The target is a DUF1840 domain-containing protein, a small member of a family of unknown function.

Its sequence is: MITFKSKAAQDLDVLKDFAVYVLGLVGKQLGERGVITSDELDGAIAKLEDAVSQAKQARAEHAGHFHEDEPDHAHHEVPPSLAQRVAPFLTMLREAKAQNADIHWGF

The binder is an antibody Fv, numbered sequentially along each chain, and it starts as: VH: EVQLVQSGAEVKKPGSSVKVSCKASGYTFRSSLTSWVRQAPGQGLEWMGEILDDLERTYYAQKFQGRVTITADESTSTAYMELSSLRSEDTAVYYCARLKLYDNYFDYWGQGTLVTVSS VL: NFMLTQPHSVSESPGKTVTISCTRSSGSDGSNAVQWYQQRPGSAPTTVIYRNTNRPSGVPDRFSGSIDSSSNSASLTISGLKTEDEADYYCQSYDESLFTTVFGGGTKLTVL

Predicted starting complex, target first:
């Protein structure tokens, strides 16, 4: 469990694998203790928004195909989109940017 | 250039308190972590605690819990360490050090402040 | 809540190689990165190795760090020993579970 902390936002707890993944999208490694500084927030937001936009476009291109091919044996649990998975973190980045605050972990 | 400049040496009586200052320059103080480390004569390094001013969080070694108070003043880029109820075994050189976040090591150290506790 | 154990002293001749060990206590999770600091008499410590194997800019490449997960230990190796390497050496790790910094007891290196 990794907790992202900022004075501008509520703590955000995520699984370690998700922390590695989302930090990778914004060009950061996890490390024992780390930071996204206020200066880096615009770049991080832009990278994350771009990843979401590309994933949304790819999903839309395949949406009709998936409905026709799925078997009807059990509950269908649709996996969350990238947008849904990263929404809490993207919100945290925007809240931190709004207050010129850093985001930390390992504290 | 990064510098940490500490207050001068002090001589204290047992039972009193000492407050050592550490003035930082050459970096964004609020976004950095400042640690306090002491060294008794002929002894090793002993971590006392640290402050991350941006989150308003302090952490103390168990040994010093209740006797040490670490604070910071962003407007002057200065960290402080106050140790109360001094004993002769608190005679030591007290260092402040900046933690380089992400790489997670102390990359800059103050010059040290000798605190002598004697009756 | 873990401890770092170092030998009290080591000695070796100029030009030779020395290795200083740093062993984590059995209560650690074994994943914490190890830093190494050099302290000459009368001076503040300086970093020679961080995150097990990395050298800060300006540290000679004759200083190297390694880990051995089978023995839950780290090592600082100094090759081509010079008289100026005579100093105290401390290993250090961060305990993420307690949010505390842990130093080893230190090792006095004598260059004879």
């Amino acid at each position: 469990m990794i907790t992202f902390k900022s004075k501008a936002a509520q703590d955000l707890d995520v699984l370690k694998d998700f922390a590695v993944y989302v930090l990778g999208l914004v060009g950061k490694q996890l490390g024992e203790r780390g930071v996204i500084t206020s200066d880096e927030l615009d770049g991080a937001i832009a990278k994350l928004e771009d990843a979401v936009s590309q994933a949304k476009q790819a999903r839309a291109e395949h949406a009709g195909h998936f409905h026709e091919d799925e078997p009807d044996h059990a509950h269908h649990e649709v996996p969350p989109s990238l947008a849904q998975r990263v929404a809490p973190f993207l919100t945290m980045l925007r809240e931190a940017k709004a207050q010129n605050a850093d985001i930390h972990w390992g504290f | 250039e990064v510098q940490l400049v500490q207050s001068g040496a002090e001589v204290k009586k047992p039972g009193s308190s000492v407050k050592v200052s550490c003035k930082a320059s050459g970096y964004t103080f609020r976004s950095s972590l400042t640690s306090w480390v002491r060294q008794a004569p002929g002894q090793g390094l002993e971590w006392m605690g640290e402050i991350l001013d941006d989150l308003e969080r302090t952490y103390y070694a168990q040994k010093f819990q209740g006797r040490v108070t670490i604070t910071a003043d962003e407007s002057t880029s200065t960290a402080y360490m106050e140790l109360s109820s001094l004993r002769s075994e608190d005679t030591a050189v007290y260092y402040c050090a900046r933690l380089k976040l992400y790489d997670n090591y102390f990359d800059y150290w103050g010059q040290g402040t000798l605190v002598t506790v004697s009756s | 809540n873990f401890m770092l154990t170092q030998p009290h002293s080591v000695s070796e001749s100029p030009g030779k190689t020395v290795t200083i060990s740093c062993t984590r206590s059995s209560g650690s999770d074994g994943s914490n990165a190890v830093q190494w600091y050099q302290q000459r008499p009368g001076s503040a410590p300086t970093t020679v190795i961080y995150r097990n194997t990395n050298r800060p800019s300006g540290v000679p490449d004759r200083f190297s760090g390694s880990i051995d997960s089978s023995s839950n230990s780290a090592s600082l190796t100094i090759s081509g020993l010079k008289t100026e390497d005579e100093a105290d050496y401390y290993c250090q790790s961060y305990d993420e579970s307690l949010f505390t910094t842990v130093f080893g007891g230190g090792t006095k290196l004598t260059v004879l």

The site combines strands and loops from three stretches of the target: Lys5 to Lys7, Lys28 to Val35, and Asn100 to the terminal Phe107. It offers neighbouring opposite charges in Glu32 and Arg33, polar groups on Asp102 and His104, and nonpolar surface on Val35 and Phe107. All structures and binding outcomes described here are computed predictions, and none comes from an experiment. Each variant is made from, and compared with, the best design so far, called the incumbent.

Heavy-chain N104H is predicted to weaken binding greatly. In the starting design, this asparagine in CDR-H3 hydrogen-bonds to the target's Glu32 and Arg33. Histidine can also form hydrogen bonds, but its ring is larger and presents them at different angles, so it probably cannot stand in for the amide. The variant yields no reliable model of the complex.

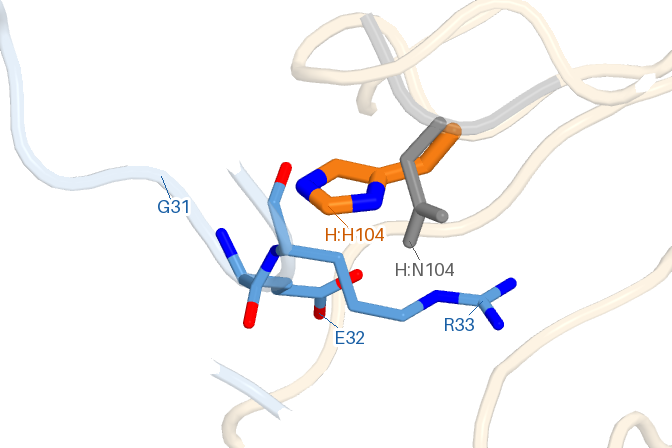
Heavy-chain N104H is overlaid on the incumbent's pose, with the old side chain in gray, the new one in orange, and the target's Gly31, Glu32 and Arg33 in blue. Each close-up shows one of several predicted models, with close polar atoms joined by dashes; the discussion ignores those that don't recur across predictions.

Heavy-chain R57Q, in CDR-H2, leaves predicted binding about the same. The arginine lies near the target's Lys5, another positive charge, whereas glutamine only grazes Lys5 and Phe107. Removing the apparent repulsion brings no clear benefit, and the substitution is not kept.

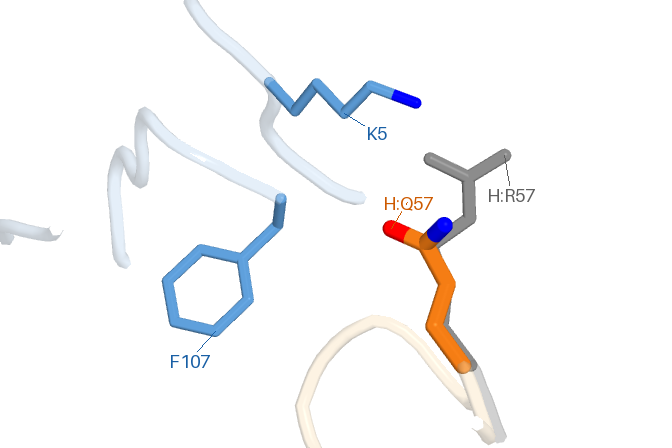
Heavy-chain R57Q is shown beside the target's Lys5 and Phe107.

With heavy-chain E50Q, the modelled interaction gets much weaker. Glu50 of CDR-H2 forms a salt bridge with the target's Arg33, and the glutamine variant cannot be placed on the target with confidence. Because glutamine preserves the size of glutamate while removing its charge, the charge is very likely what this position contributes.

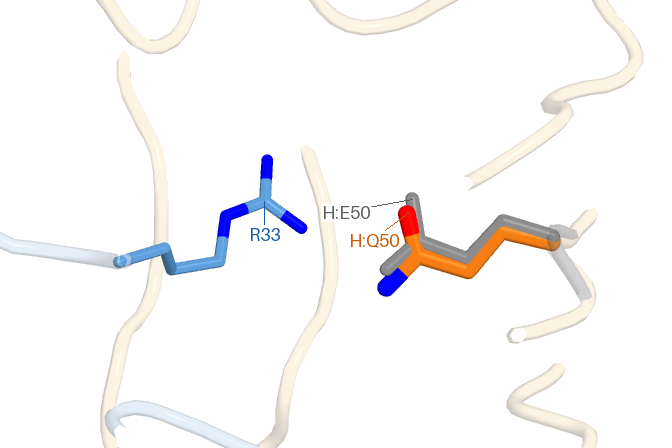
Heavy-chain E50Q is overlaid on the incumbent's pose next to the target's Arg33.

Light-chain Y94S comes out far behind in the prediction. The CDR-L3 tyrosine rests against the target's Arg33 and hydrogen-bonds to the backbone of Gly106. Serine retains a hydroxyl but has neither the ring nor the reach, so both contacts are presumably lost, although there is no dependable structure of the variant to show it.

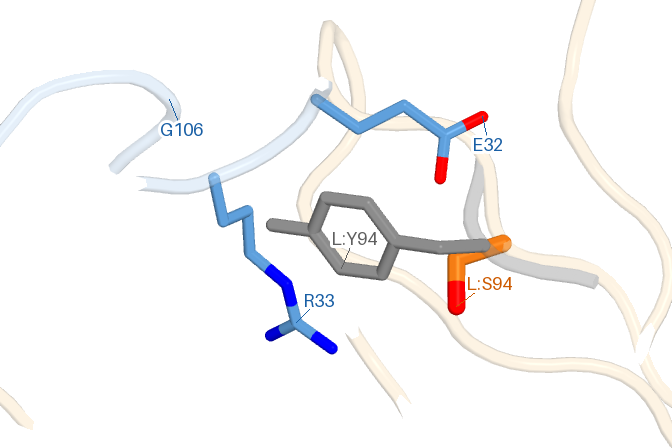
Light-chain Y94S is overlaid on the incumbent's pose among the target's Glu32, Arg33 and Gly106.

Heavy-chain N104G sharply weakens predicted binding and leaves the binding mode uncertain. Glycine has no side chain with which to replace the asparagine's hydrogen bonds to the target's Glu32 and Arg33, and it may also loosen CDR-H3. Since a smaller residue fares as poorly as the larger histidine, crowding alone cannot explain the sensitivity of this position.

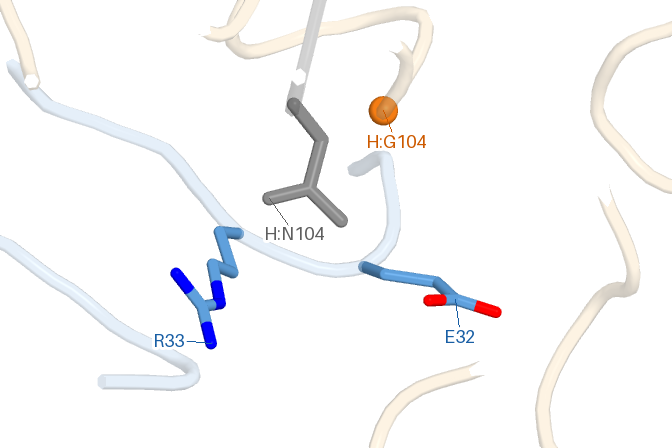
Heavy-chain N104G is shown with the target's Glu32 and Arg33.

Heavy-chain R57K is predicted to strengthen binding, and this variant becomes the incumbent. Like the arginine it replaces, the lysine holds a positive charge near the target's Lys5. Elsewhere, heavy-chain Leu101 gains a contact with the target's Gly34. A small adjustment of the overall fit is possible, but the contacts of Lys57 itself do not explain the gain.

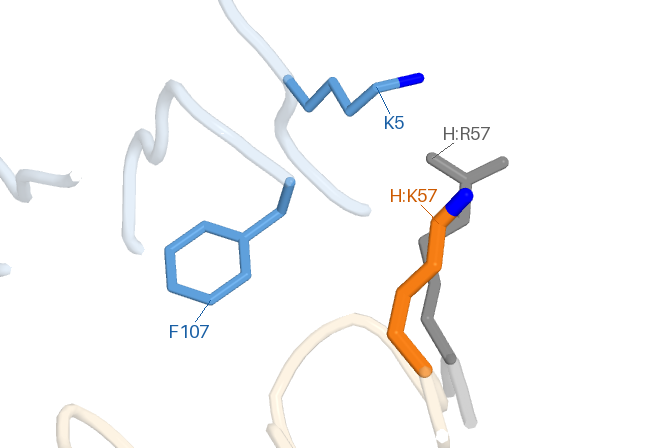
Heavy-chain R57K is shown near the target's Lys5 and Phe107.

Light-chain F99K makes no appreciable difference to the prediction, so the incumbent stands. The CDR-L3 phenylalanine lies against the target's Phe107, while lysine makes only glancing contact with Gly106 and Phe107. Heavy-chain Asp54 also loses its packing against the target's Asp102. The pairing of the aromatic rings appears to be dispensable.

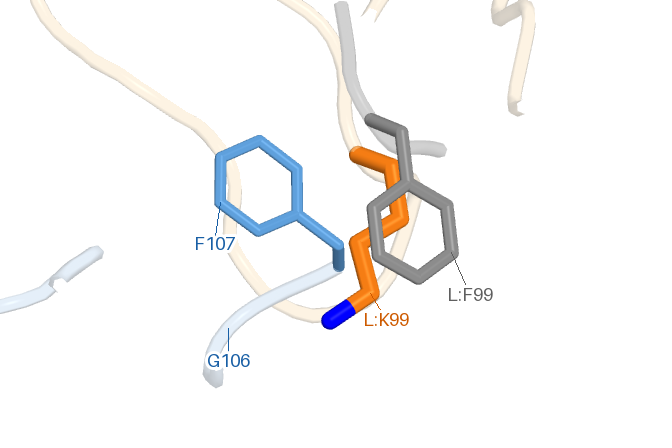
Light-chain F99K is shown beside the target's Gly106 and Phe107.

The modelled interaction becomes far weaker with heavy-chain N104Y. The incumbent's asparagine fits against the target's Glu32 and hydrogen-bonds to both Glu32 and Arg33, and no trustworthy pose emerges with a bulky tyrosine in its place. Taken together, the histidine, glycine and tyrosine variants suggest that the position needs a compact side chain with the bonding geometry of an amide.

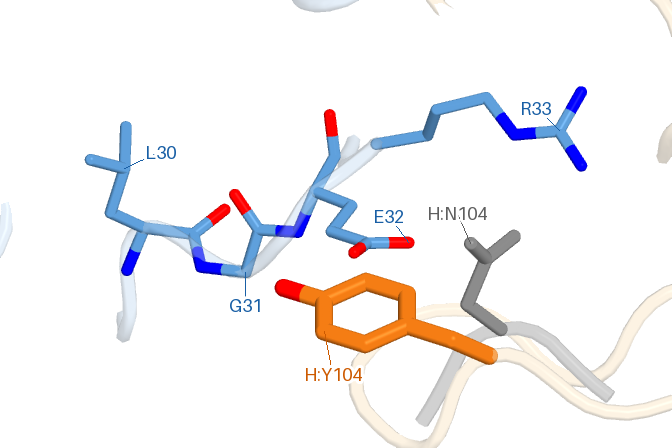
Heavy-chain N104Y is overlaid on the incumbent's pose beside target residues Leu30 to Arg33.

The combination heavy-chain L33V/light-chain F99K comes out ahead in the prediction, and both substitutions are carried forward. In CDR-H1, valine keeps the contact that leucine makes with the target's Phe107. The light-chain lysine exchanges the phenylalanine's contact with Phe107 for a hydrogen bond to the backbone of the target's Gly106. Since F99K alone is neutral, the benefit may arise from a better fit of the shorter valine or from the two changes acting together; L33V is not tested separately.

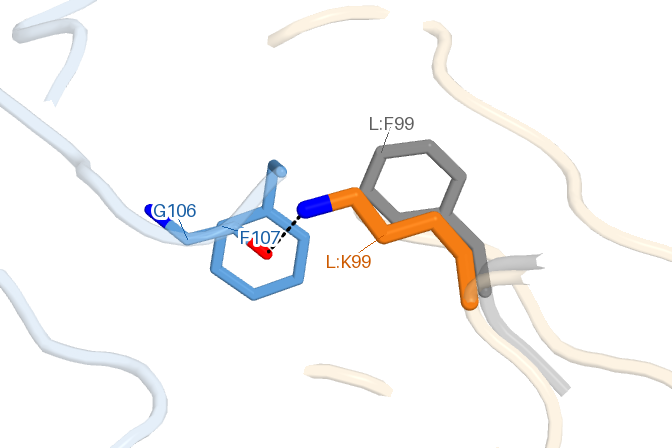
Light-chain F99K, as part of the paired substitution, is shown with the target's Gly106 and Phe107.

Heavy-chain S31Y is predicted to weaken binding severely. The small CDR-H1 serine hydrogen-bonds to the target's Asp102. Tyrosine carries its hydroxyl much farther out, on a ring that may not fit here. This remains an inference, because the position of the variant on the target is unresolved.

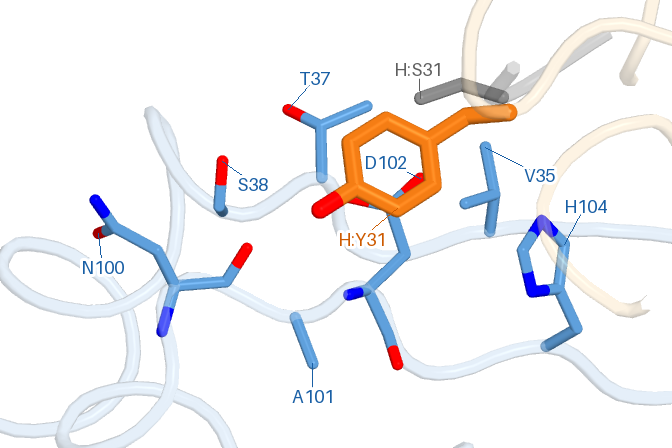
Heavy-chain S31Y is overlaid on the incumbent's pose near target residues including Val35, Thr37, Asp102 and His104.

With heavy-chain Y102N, the modelled interaction gets much stronger, and the variant takes over as incumbent. The CDR-H3 tyrosine has extensive contacts with the target: it lies against Lys28, Gly34, Val35 and Trp105, hydrogen-bonds to Lys28 and the Val35 backbone, and pairs backbone to backbone with Arg33. Asparagine retains only the bond to the Val35 backbone. Nearby, heavy-chain Asn104 gives up its earlier hydrogen bonds to Glu32 and Arg33, and instead settles against Arg33 and bonds to its backbone. The smaller residue may let the loop seat with less strain, which would show how a side chain can touch a great deal of the target and still fit it poorly.

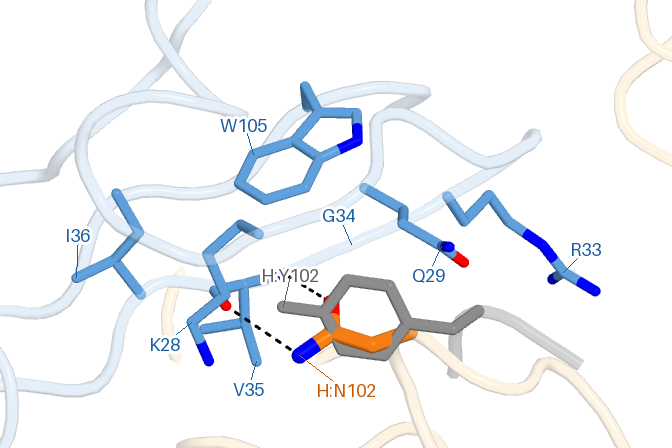
Heavy-chain Y102N is shown among target residues including Lys28, Arg33, Gly34, Val35 and Trp105.

Heavy-chain Y59N comes out level in the prediction and is not adopted. The CDR-H2 tyrosine leans on the target's Phe107, whereas asparagine makes no persistent contact. Heavy-chain Lys57 also ceases to lie close to the target's Lys5. Either the ring contributes little, or reduced repulsion offsets its loss.

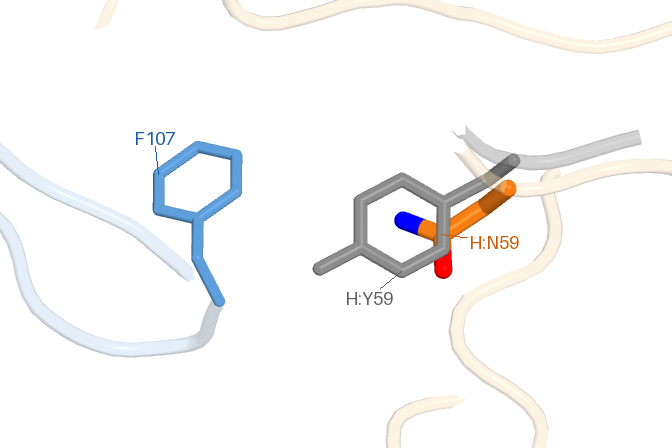
Heavy-chain Y59N is shown with the target's Phe107.

Predicted binding is essentially unchanged by heavy-chain S31N. Asparagine preserves the serine's hydrogen bond to the target's Asp102 and adds packing against it, while heavy-chain Arg30 gains a salt bridge to the same residue. The added contacts bring no evident advantage, so serine stays, but the position seems to tolerate another small polar side chain.

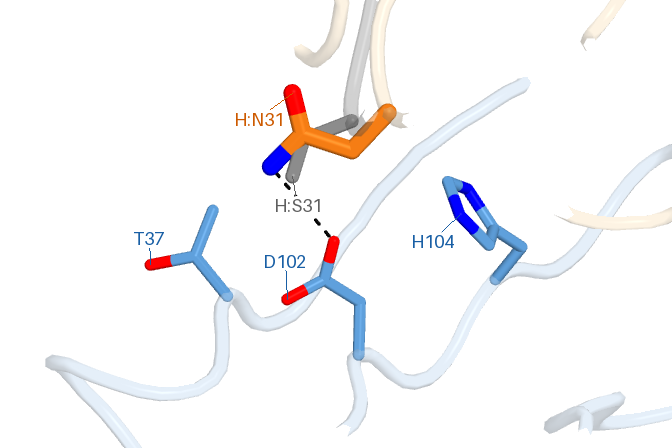
Heavy-chain S31N is shown near the target's Thr37, Asp102 and His104.

Light-chain N32S neither strengthens nor weakens the modelled interaction noticeably, and the incumbent remains. Asparagine and serine both merely brush the target's Glu32, which suggests that this CDR-L1 position is peripheral.

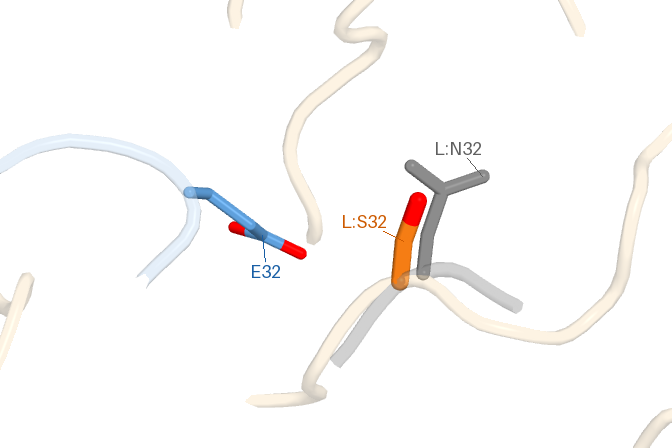
Light-chain N32S is shown beside the target's Glu32.

Light-chain Y94F is predicted to bind about as well as the incumbent and does not replace it. By this stage the tyrosine lies against the target's Glu32 and Arg33 without its original hydrogen bond to Gly106, and phenylalanine reproduces that packing. Set beside the large loss with serine in the starting design, this points to the ring as the useful part of the residue.

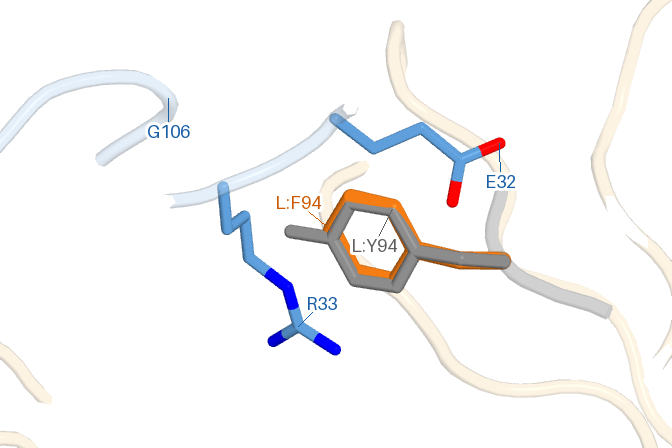
Light-chain Y94F is shown with the target's Glu32, Arg33 and Gly106.

With light-chain N32D, the prediction hardly moves, and asparagine is retained. Aspartate turns a faint contact with the target's Glu32 into a close approach of negative charges, and heavy-chain Tyr59 loses its contact with the target's Phe107. Water may screen the repulsion at the rim of the interface.

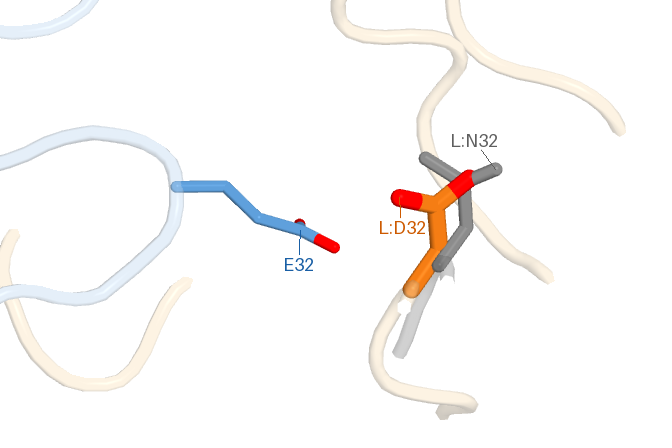
Light-chain N32D is shown next to the target's Glu32.

Heavy-chain S31G/N102Y falls far behind in the prediction. Glycine gives up the serine's hydrogen bond to the target's Asp102 and bonds through its backbone to the target's His104. The restored tyrosine again spreads across Lys28, Gly34 and Trp105 of the target, and also touches Gln29. Heavy-chain Asn104 shifts from the Arg33 backbone back toward Glu32, and light-chain Arg51 loses a hydrogen bond to Gln29. The tyrosine is a likely cause, since it undoes an earlier large gain, but a contribution from the glycine cannot be excluded.

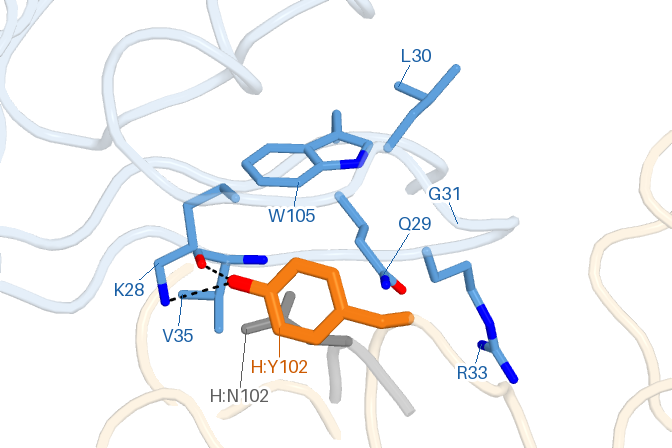
Heavy-chain N102Y, as part of the paired substitution, is shown among target residues including Lys28, Gln29, Arg33, Val35 and Trp105.

Heavy-chain L99Y leaves the modelled interaction about as strong as before and is not kept. At this CDR-H3 position, leucine and tyrosine both press against the target's Arg33. Heavy-chain Asn102 gains a hydrogen bond between its backbone and that of Arg33, while heavy-chain Asn104 loses its packing there, and these changes may cancel.

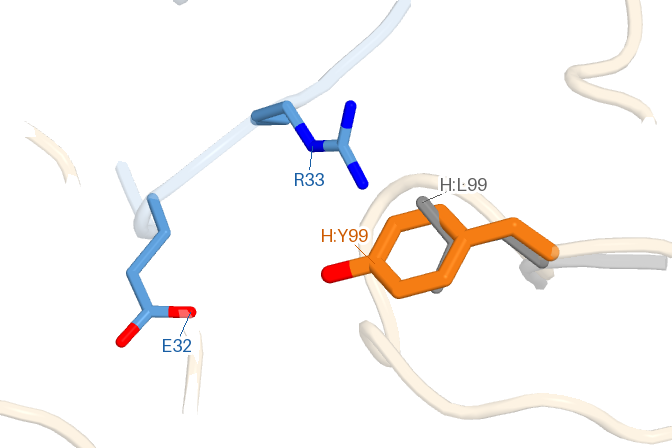
Heavy-chain L99Y is shown with the target's Glu32 and Arg33.

The best design overall carries heavy-chain L33V/R57K/Y102N and light-chain F99K. It is predicted to bind far more strongly than the starting design, and its interface is modelled with confidence.

Its sequence is: VH: EVQLVQSGAEVKKPGSSVKVSCKASGYTFRSSVTSWVRQAPGQGLEWMGEILDDLEKTYYAQKFQGRVTITADESTSTAYMELSSLRSEDTAVYYCARLKLNDNYFDYWGQGTLVTVSS VL: NFMLTQPHSVSESPGKTVTISCTRSSGSDGSNAVQWYQQRPGSAPTTVIYRNTNRPSGVPDRFSGSIDSSSNSASLTISGLKTEDEADYYCQSYDESLKTTVFGGGTKLTVL

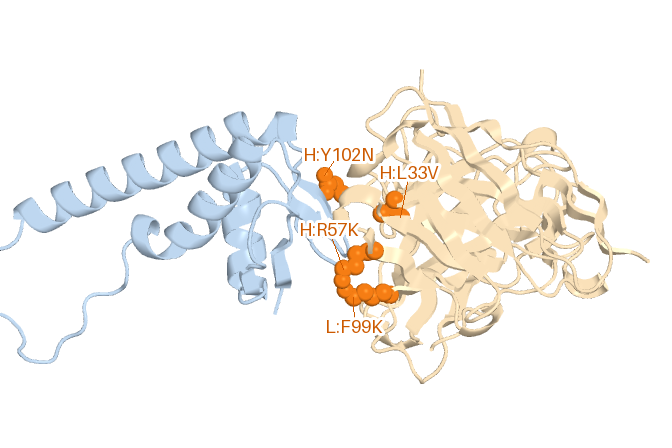
The whole final complex is shown with the target in pale blue, the binder in pale orange, and the side chains that differ from the start as orange spheres.

The predictions favor a binder built around the target's Arg33. That residue is best served by a negative charge at heavy-chain position 50, an aromatic ring at light-chain position 94 and asparagine at heavy-chain position 104, with either leucine or tyrosine at heavy-chain position 99. Beside this cluster, they favor a compact asparagine at heavy-chain position 102, bonded to the backbone of the target's Val35, and a small polar residue at heavy-chain position 31, bonded to the target's Asp102.

Around the target's Phe107, the best model places heavy-chain Val33, Leu52, Tyr59 and Leu101 together with light-chain Lys99. This region appears more tolerant, since the ring at either heavy-chain position 59 or light-chain position 99 can be removed at little predicted cost. Lysine is the preferred residue among those tried at heavy-chain position 57, and like charges facing the target's Lys5, or facing Glu32 from light-chain position 32, seem acceptable. The changes to avoid, according to the predictions, are neutralizing heavy-chain Glu50, removing the ring of light-chain Tyr94, replacing heavy-chain Asn104 with glycine or a ring, and placing a bulky tyrosine at heavy-chain position 31 or 102.